# Designing a minibinder for a MutT-like protein

A tryptophan on a helix, lying near the exposed edge of a β-sheet, is the landmark of this site on a MutT-like protein from Symbiobacterium. All structures and binding effects described here are computed predictions, and none has been measured.

Target sequence: MEMAGVFRRERGCARMGRAYAGYPMPSCHALIRDGDRVLLVQRATPPLQGYWGLPGGRVELGETVEQALLREVREETGLQVDIERYLGYIDAIDRDEAGRVRYHYVVHYFTARPAGGSLRAADDAADARWVALSEVGGLPLTDAVQLCLNWDRQEAPPRAGAD

Starting binder, 74 residues: RIEITIRRPSVEVDEDVRRLVKRLARRVLRRFGLSGVTVEVTRVSKNTLRVTFSGSGSPADIADAMEFLALILD

A model of the two together, with the target as the first chain:
């Protein structure tokens, strides 16, 4: 009984939450295009269940950002991709009243193109799907999808026939 | 205090990006119903926007806001 109390406290400390982590929490996501389609992944669980986001996830210790991106895309979608361009990044930082960093997320965004593998959807509600650009506006999208679509459009060459 | 910095290393941020970012900031504000919170969106360089949420908020409200930010940036 006495031993359980002591070890509980140590275990709780080892699982310290996102606050005051002492290091930034990097992640990476890709806007993957094949012609006029983009690859989106659907959230299976709350919060934002049913929303479509970009493939990607956390950078694990020992990975470069690009290694993490390729790993996450393969895990979530079954695809191999070639990274095309770096779109940009976001820092989200919160400081307490003493000026100490309480939260710090760093999110990197890339474009990529399919290079192999076969698209796999999970067997249940979680899904991965090529979505035509003309149809994305009808889906519940994360803000990352909207932002990256905007950024990618701005980098596209001017289209013929535009006045 | 929550501060979001958005950087485009190779491309200037334009008004379309600024409007989109402003909409994202309003989503965060509306979700938390924070009447005492100020939002500023500033172009701090040709390639960088900054969004600052200033005002009072409990540690729990800030944790919720940061978790929501993490989800919508997926």
């Amino acid at each position: 009984m006495e031993m359980a109390g002591v070890f509980r406290r140590e275990r709780g400390c080892a699982r310290m939450g996102r606050a005051y982590a002492g290091y930034p929490m990097p992640s990476c996501h890709a806007l993957i295009r094949d012609g006029d389609r983009v690859l989106l992944v659907q959230r299976a669980t709350p919060p934002l269940q049913g929303y479509w986001g970009l493939p990607g996830g956390r950078v694990e210790l020992g990975e470069t950002v690009e290694q993490a991106l390729l790993r996450e895309v393969r895990e979530e979608t079954g695809l191999q991709v070639d990274i095309e361009r770096y779109l940009g990044y976001i820092d989200a930082i919160d400081r307490d009243e003493a000026g100490r960093v309480r939260y710090h997320y760093v999110v990197h965004y890339f474009t990529a193109r399919p290079a192999g593998g076969s698209l796999r959807a999970a067997d249940d509600a979680a899904d991965a799907r090529w979505v035509a650009l003309s149809e994305v506006g009808g889906l519940p999208l994360t803000d990352a999808v909207q932002l990256c679509l905007n950024w990618d459009r701005q980098e596209a060459p001017p289209r013929a026939g535009a006045d | 205090r929550i501060e979001i910095t958005i950087r485009r290393p190779s491309v200037e941020v334009d008004e379309d990006v600024r409007r989109l970012v402003k909409r994202l900031a309003r989503r965060v504000l509306r979700r938390f119903g924070l009447s005492g919170v100020t939002v500023e969106v500033t172009r701090v360089s040709k390639n960088t926007l900054r969004v600052t949420f200033s005002g009072s908020g409990s540690p729990a409200d800030i944790a919720d806001a940061m978790e929501f930010l993490a989800l919508i940036l997926d």

The binder's first strand pairs with target residues Y89 to I93, and binder I6 and R8 lie against the tryptophan, W151. The binder's first helix rests on target D143 to N150, while its second passes target Y103 and Y105 and ends near H29.

## 1. P9F+A63L

This design scores far below the starting binder, which is kept. Originally, loop residue P9 rests against target Y86, and A63 in the second helix grazes target Y103. The variant cannot be placed reliably. Added bulk or lost proline rigidity could be responsible.

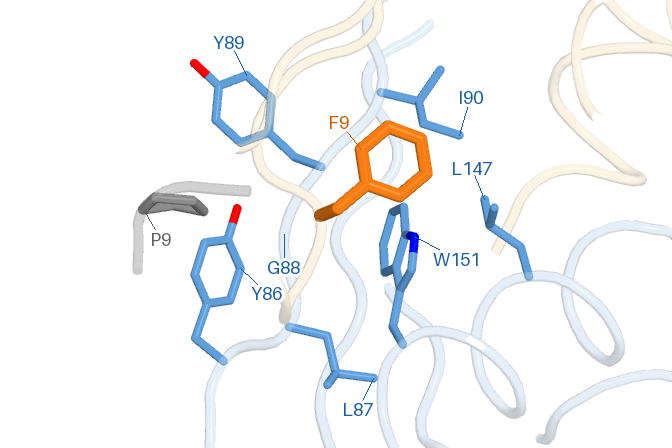
P9F laid onto the earlier pose near target Y86 and W151, with the old side chain gray, the new one orange and target residues blue. Only one of the repeated predictions is pictured each time, with dashes for its possible hydrogen bonds; the description keeps to bonds found in a majority of the models.

## 2. R1M+L71E

Computed binding goes up, and both changes are carried forward. M1 retains the backbone hydrogen bonds to target D94 and R95. In the second helix, E71 keeps the leucine's contact with target P47 and adds a salt bridge to target R43. That charge pairing is the likelier source of the gain.

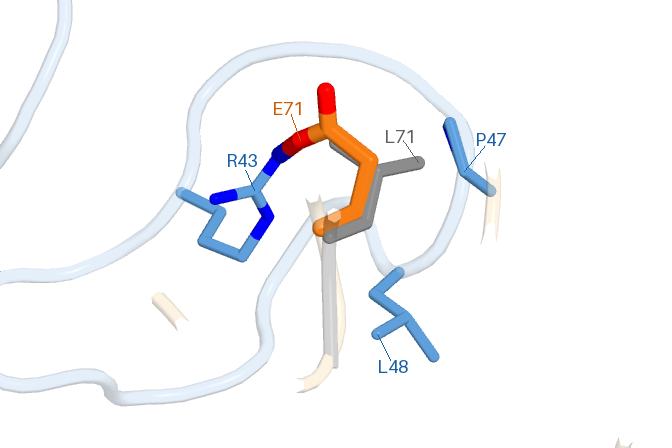
L71E beside target R43, P47 and L48.

## 3. S10I+A63G

The pair is expected to hurt and is dropped. Loop position 10 makes no lasting target contact with either side chain. Removing the methyl group of A63 loosens its contact with target Y103, and glycine may also destabilize the helix.

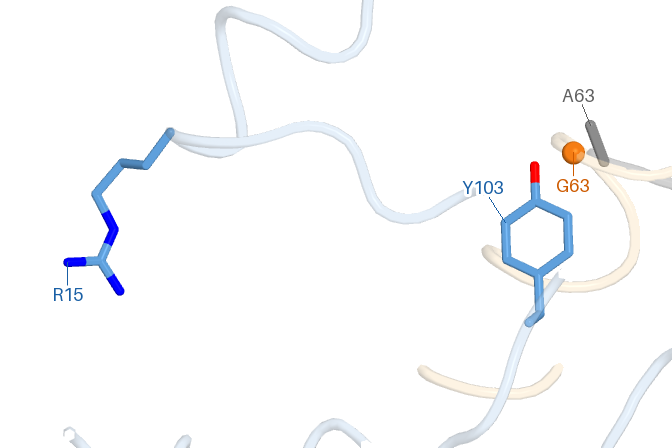
A63G near target R15 and Y103.

## 4. E3Q+I6A

This variant ranks far worse than the best design so far. Q3 preserves backbone pairing with target I93. Further along the strand, I6 touches both I90 and W151 of the target, whereas alanine reaches only W151. The smaller side chain probably leaves this hydrophobic patch underfilled.

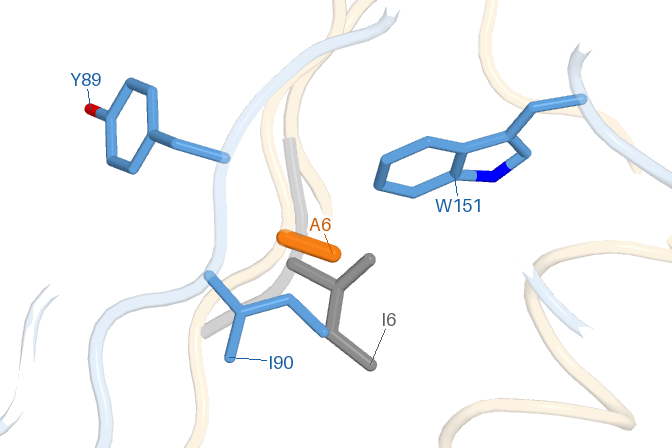
I6A with target Y89, I90 and W151.

## 5. E3D+R8K

Computed binding drops sharply. D3 still pairs with target I93. R8, just past the strand, hydrogen-bonds to target Q154 and the L87 backbone and forms a salt bridge with E155. Lysine loses those bonds, although it touches target E155 and bonds to the W151 backbone. Positive charge alone seems a poor substitute for arginine's branched set of hydrogen-bond donors.

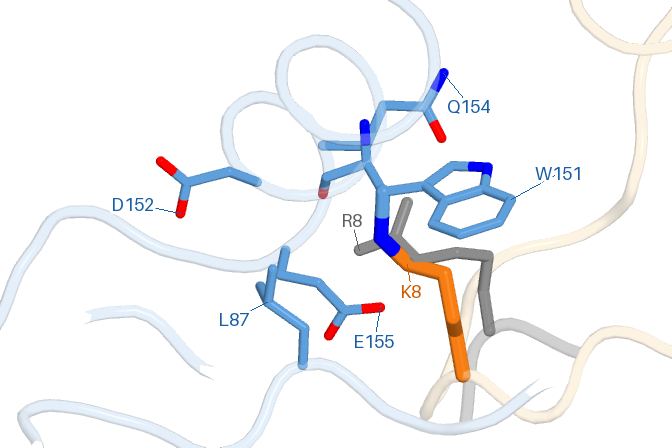
R8K among target L87, W151, Q154 and E155.

## 6. E3P+S10G

These changes are expected to hurt greatly, and no dependable binding arrangement emerges. Proline lacks a backbone NH, so it plausibly disrupts the pairing of position 3 with target I93. Position 10 has no stable contact to lose, though glycine may loosen its loop.

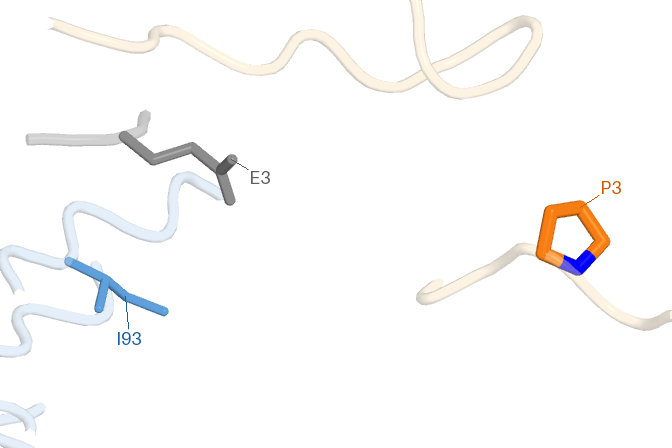
E3P laid onto the earlier pose beside target I93.

## 7. R7A+V17K

The result falls far below the best design so far. A7 keeps both backbone pairing and contact with target Y89, though it offers less surface than arginine. In the first helix, V17 skims target N150, W151 and Q154, while K17 rests against Q154. Binder L20 loses target L147 and binder D14 loses its bond to Q154, so the trouble may include a displaced helix.

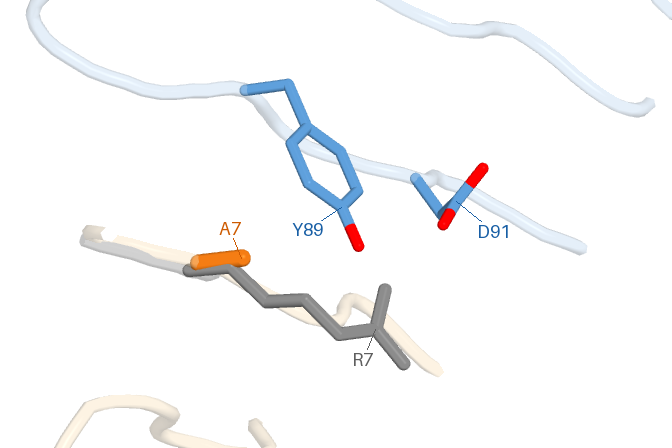
R7A near target Y89 and D91.

## 8. M1L+R8E

This design ranks much worse, and its position on the target is uncertain. M1 makes its bonds through the backbone, which leucine could also supply. R8E is the stronger suspect, since it removes arginine's donors and would put a negative charge near target E155.

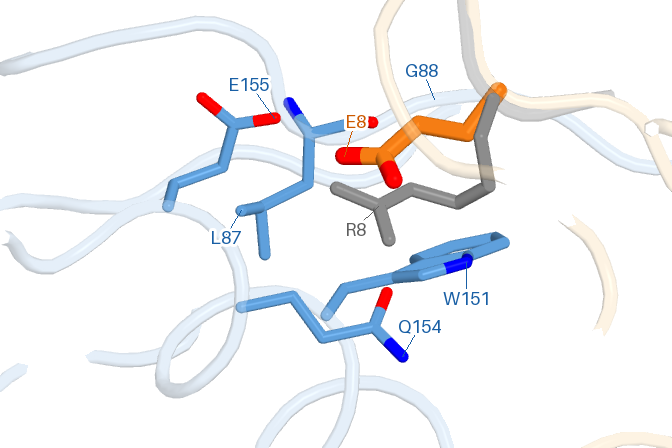
R8E with target L87, W151, Q154 and E155.

## 9. I4L+M66S

Together these are expected to help, giving a new best design so far. On the strand, L4 keeps contact with target A92 and also reaches I90. In the second helix, M66 spans target A92, D94, Y103 and Y105, but serine touches only Y103, while binder A65 now meets D94 and Y103. Better strand packing or reduced crowding could explain the gain.

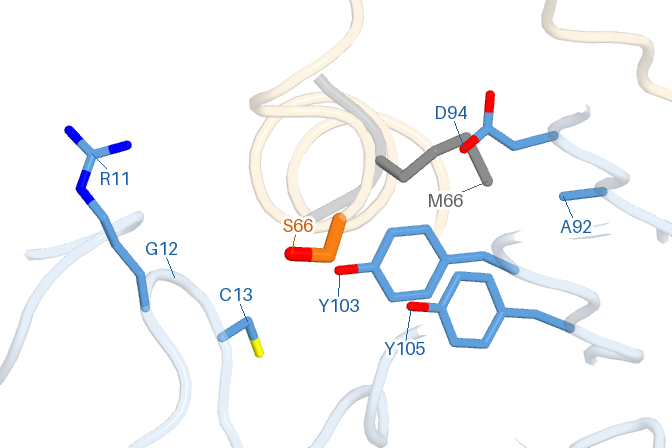
M66S near target A92, D94, Y103 and Y105.

## 10. S10Q+I72S

The design scores above the best design so far and replaces it. Position 10 remains without a persistent partner. Near the end of the second helix, S72 keeps the backbone bond to target A144, touches L48 and adds hydrogen bonds to the side chain and backbone of D143. A small hydroxyl appears well suited to this polar spot. The binder also shifts, bringing its I2 against target A92 and I93.

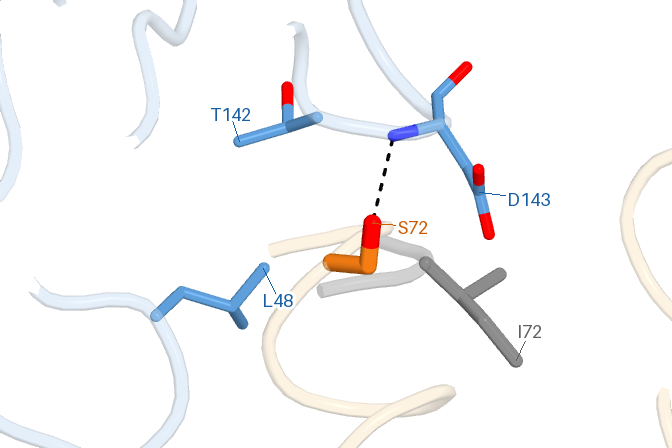
I72S beside target L48, T142 and D143.

## 11. A63T+S66L

Computed binding goes down steeply. A63 brushes target R102, and T63 only brushes Y103. S66 by now hydrogen-bonds to target D94, which a leucine side chain cannot do, and L66 finds no lasting contact. The binder moves and its L4 loses target I90. As with the earlier methionine, a large nonpolar residue may fit position 66 less well than serine.

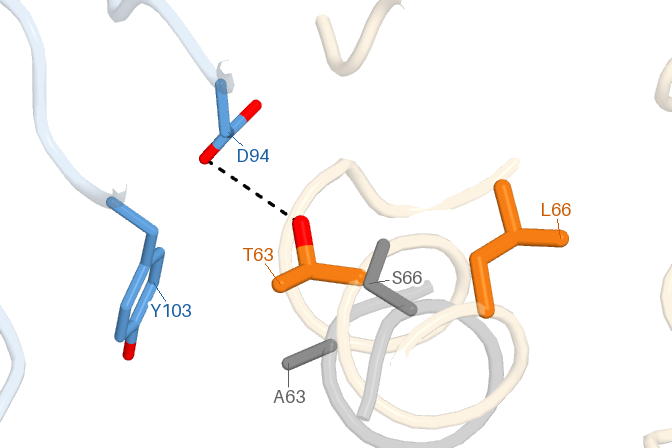
A63T+S66L near target D94 and Y103, with the old binder laid onto the new pose.

## 12. I2F+T5I

The ranking is essentially unchanged, so neither change is adopted. F2 trades the isoleucine's contacts with target A92, I93 and D94 for Y103. I5 keeps backbone pairing with target D91, suggesting that another β-branched residue can serve there.

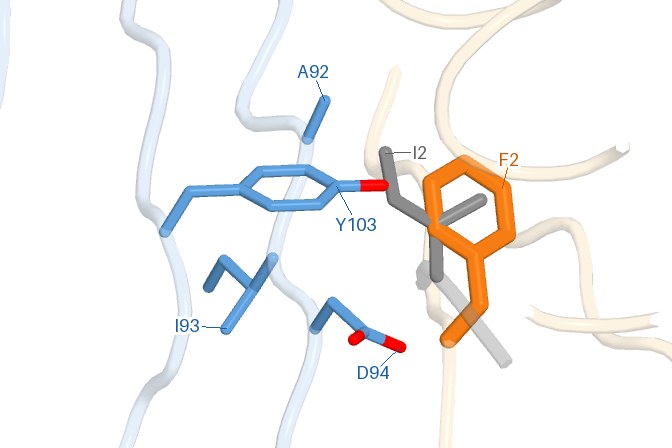
I2F with target A92, I93, D94 and Y103.

## 13. A70K+D74E

Computed binding stays about level, and the best design so far stands. K70, like alanine, lies against target Y105. The terminal D74 forms a salt bridge with target R18 and hydrogen bonds with S27, H29 and R43. E74 instead forms a salt bridge with R43, touches M16 and H29, and bonds to the L54 backbone. One polar network seems to compensate for the other.

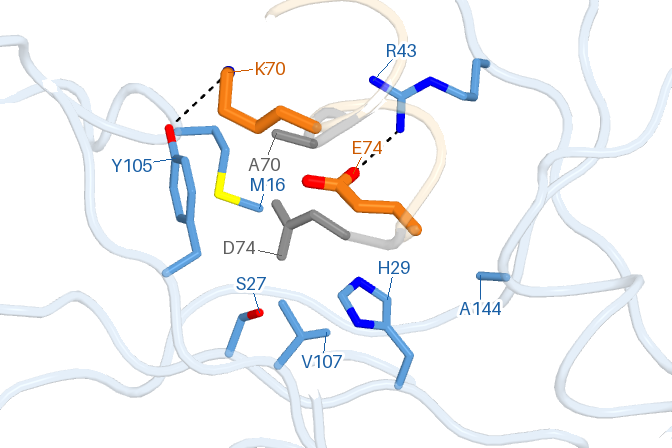
A70K+D74E among target M16, S27, H29, R43 and Y105.

## 14. I2H+R8W

This pair scores far below the best design so far. H2 leaves target A92 to D94 for R95 to E97. W8 touches target I90 and W151 but gives up arginine's bonds to L87, Q154 and E155. The strand slips, with binder E3 pairing with target R95 instead of I93, which suggests that R8 helps hold it in register.

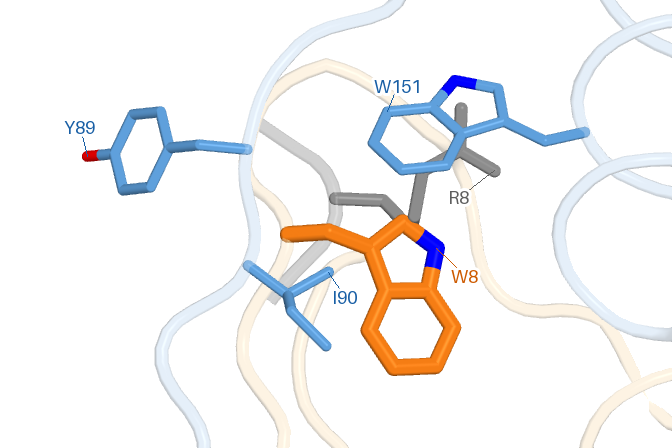
R8W near target Y89, I90 and W151, with the old binder laid onto the new pose.

## 15. L4P+R7G

A large loss of binding is predicted, with no credible placement of the binder. Beforehand, L4 covers target I90 and A92, and R7 pairs with and leans against target Y89. Proline and glycine both tend to destabilize strands, so either could undo the pairing.

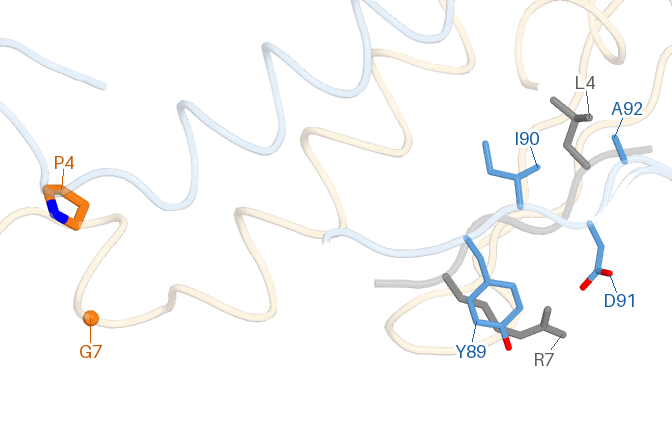
L4P+R7G laid onto the earlier pose along target Y89 to A92.

## 16. E12S+P59H

The variant ranks about the same and is not kept. Loop position 12 loses its backbone bond to target Q154. In the second helix, H59 retains the proline's contact with target E97 and adds a hydrogen bond. These effects may cancel, or both may be minor.

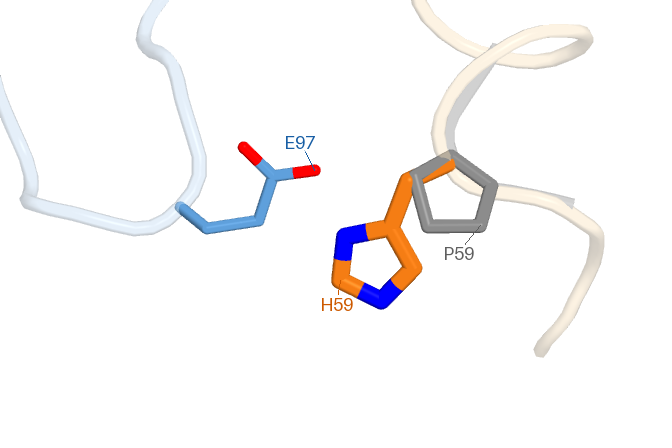
P59H beside target E97.

## What the predictions favor

Design 10 is the best overall. It carries R1M+I4L+S10Q+M66S+L71E+I72S and ranks far better than the start, with a confidently modelled interface.

Final binder: MIELTIRRPQVEVDEDVRRLVKRLARRVLRRFGLSGVTVEVTRVSKNTLRVTFSGSGSPADIADASEFLAESLD

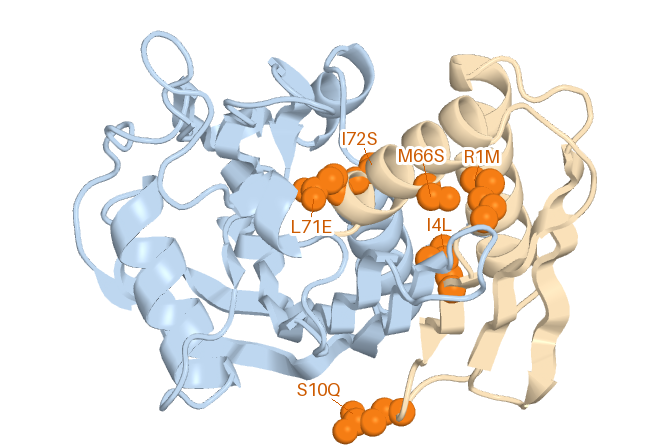
The final complex, with the target pale blue, the binder pale orange and side chains that differ from the start as orange spheres.

Because changes came in pairs, individual preferences remain inferences. The predictions favor an intact binder strand along target Y89 to I93, with leucine at 4 and isoleucine at 6 covering target I90, A92 and W151. Binder position 8 appears to need arginine, which lies against target W151 while bonding to L87, Q154 and E155.

In the binder's second helix, they favor alanine at 63, serine at 66 and 72 beside target D94 and D143, and acidic residues at 71 and 74 facing target R18 and R43. Binder positions 5, 12, 59 and 70 seem more tolerant.

They argue against proline or glycine in the binder's strand, alanine at 6, bulky nonpolar residues at 66, and lysine, glutamate or tryptophan in place of R8.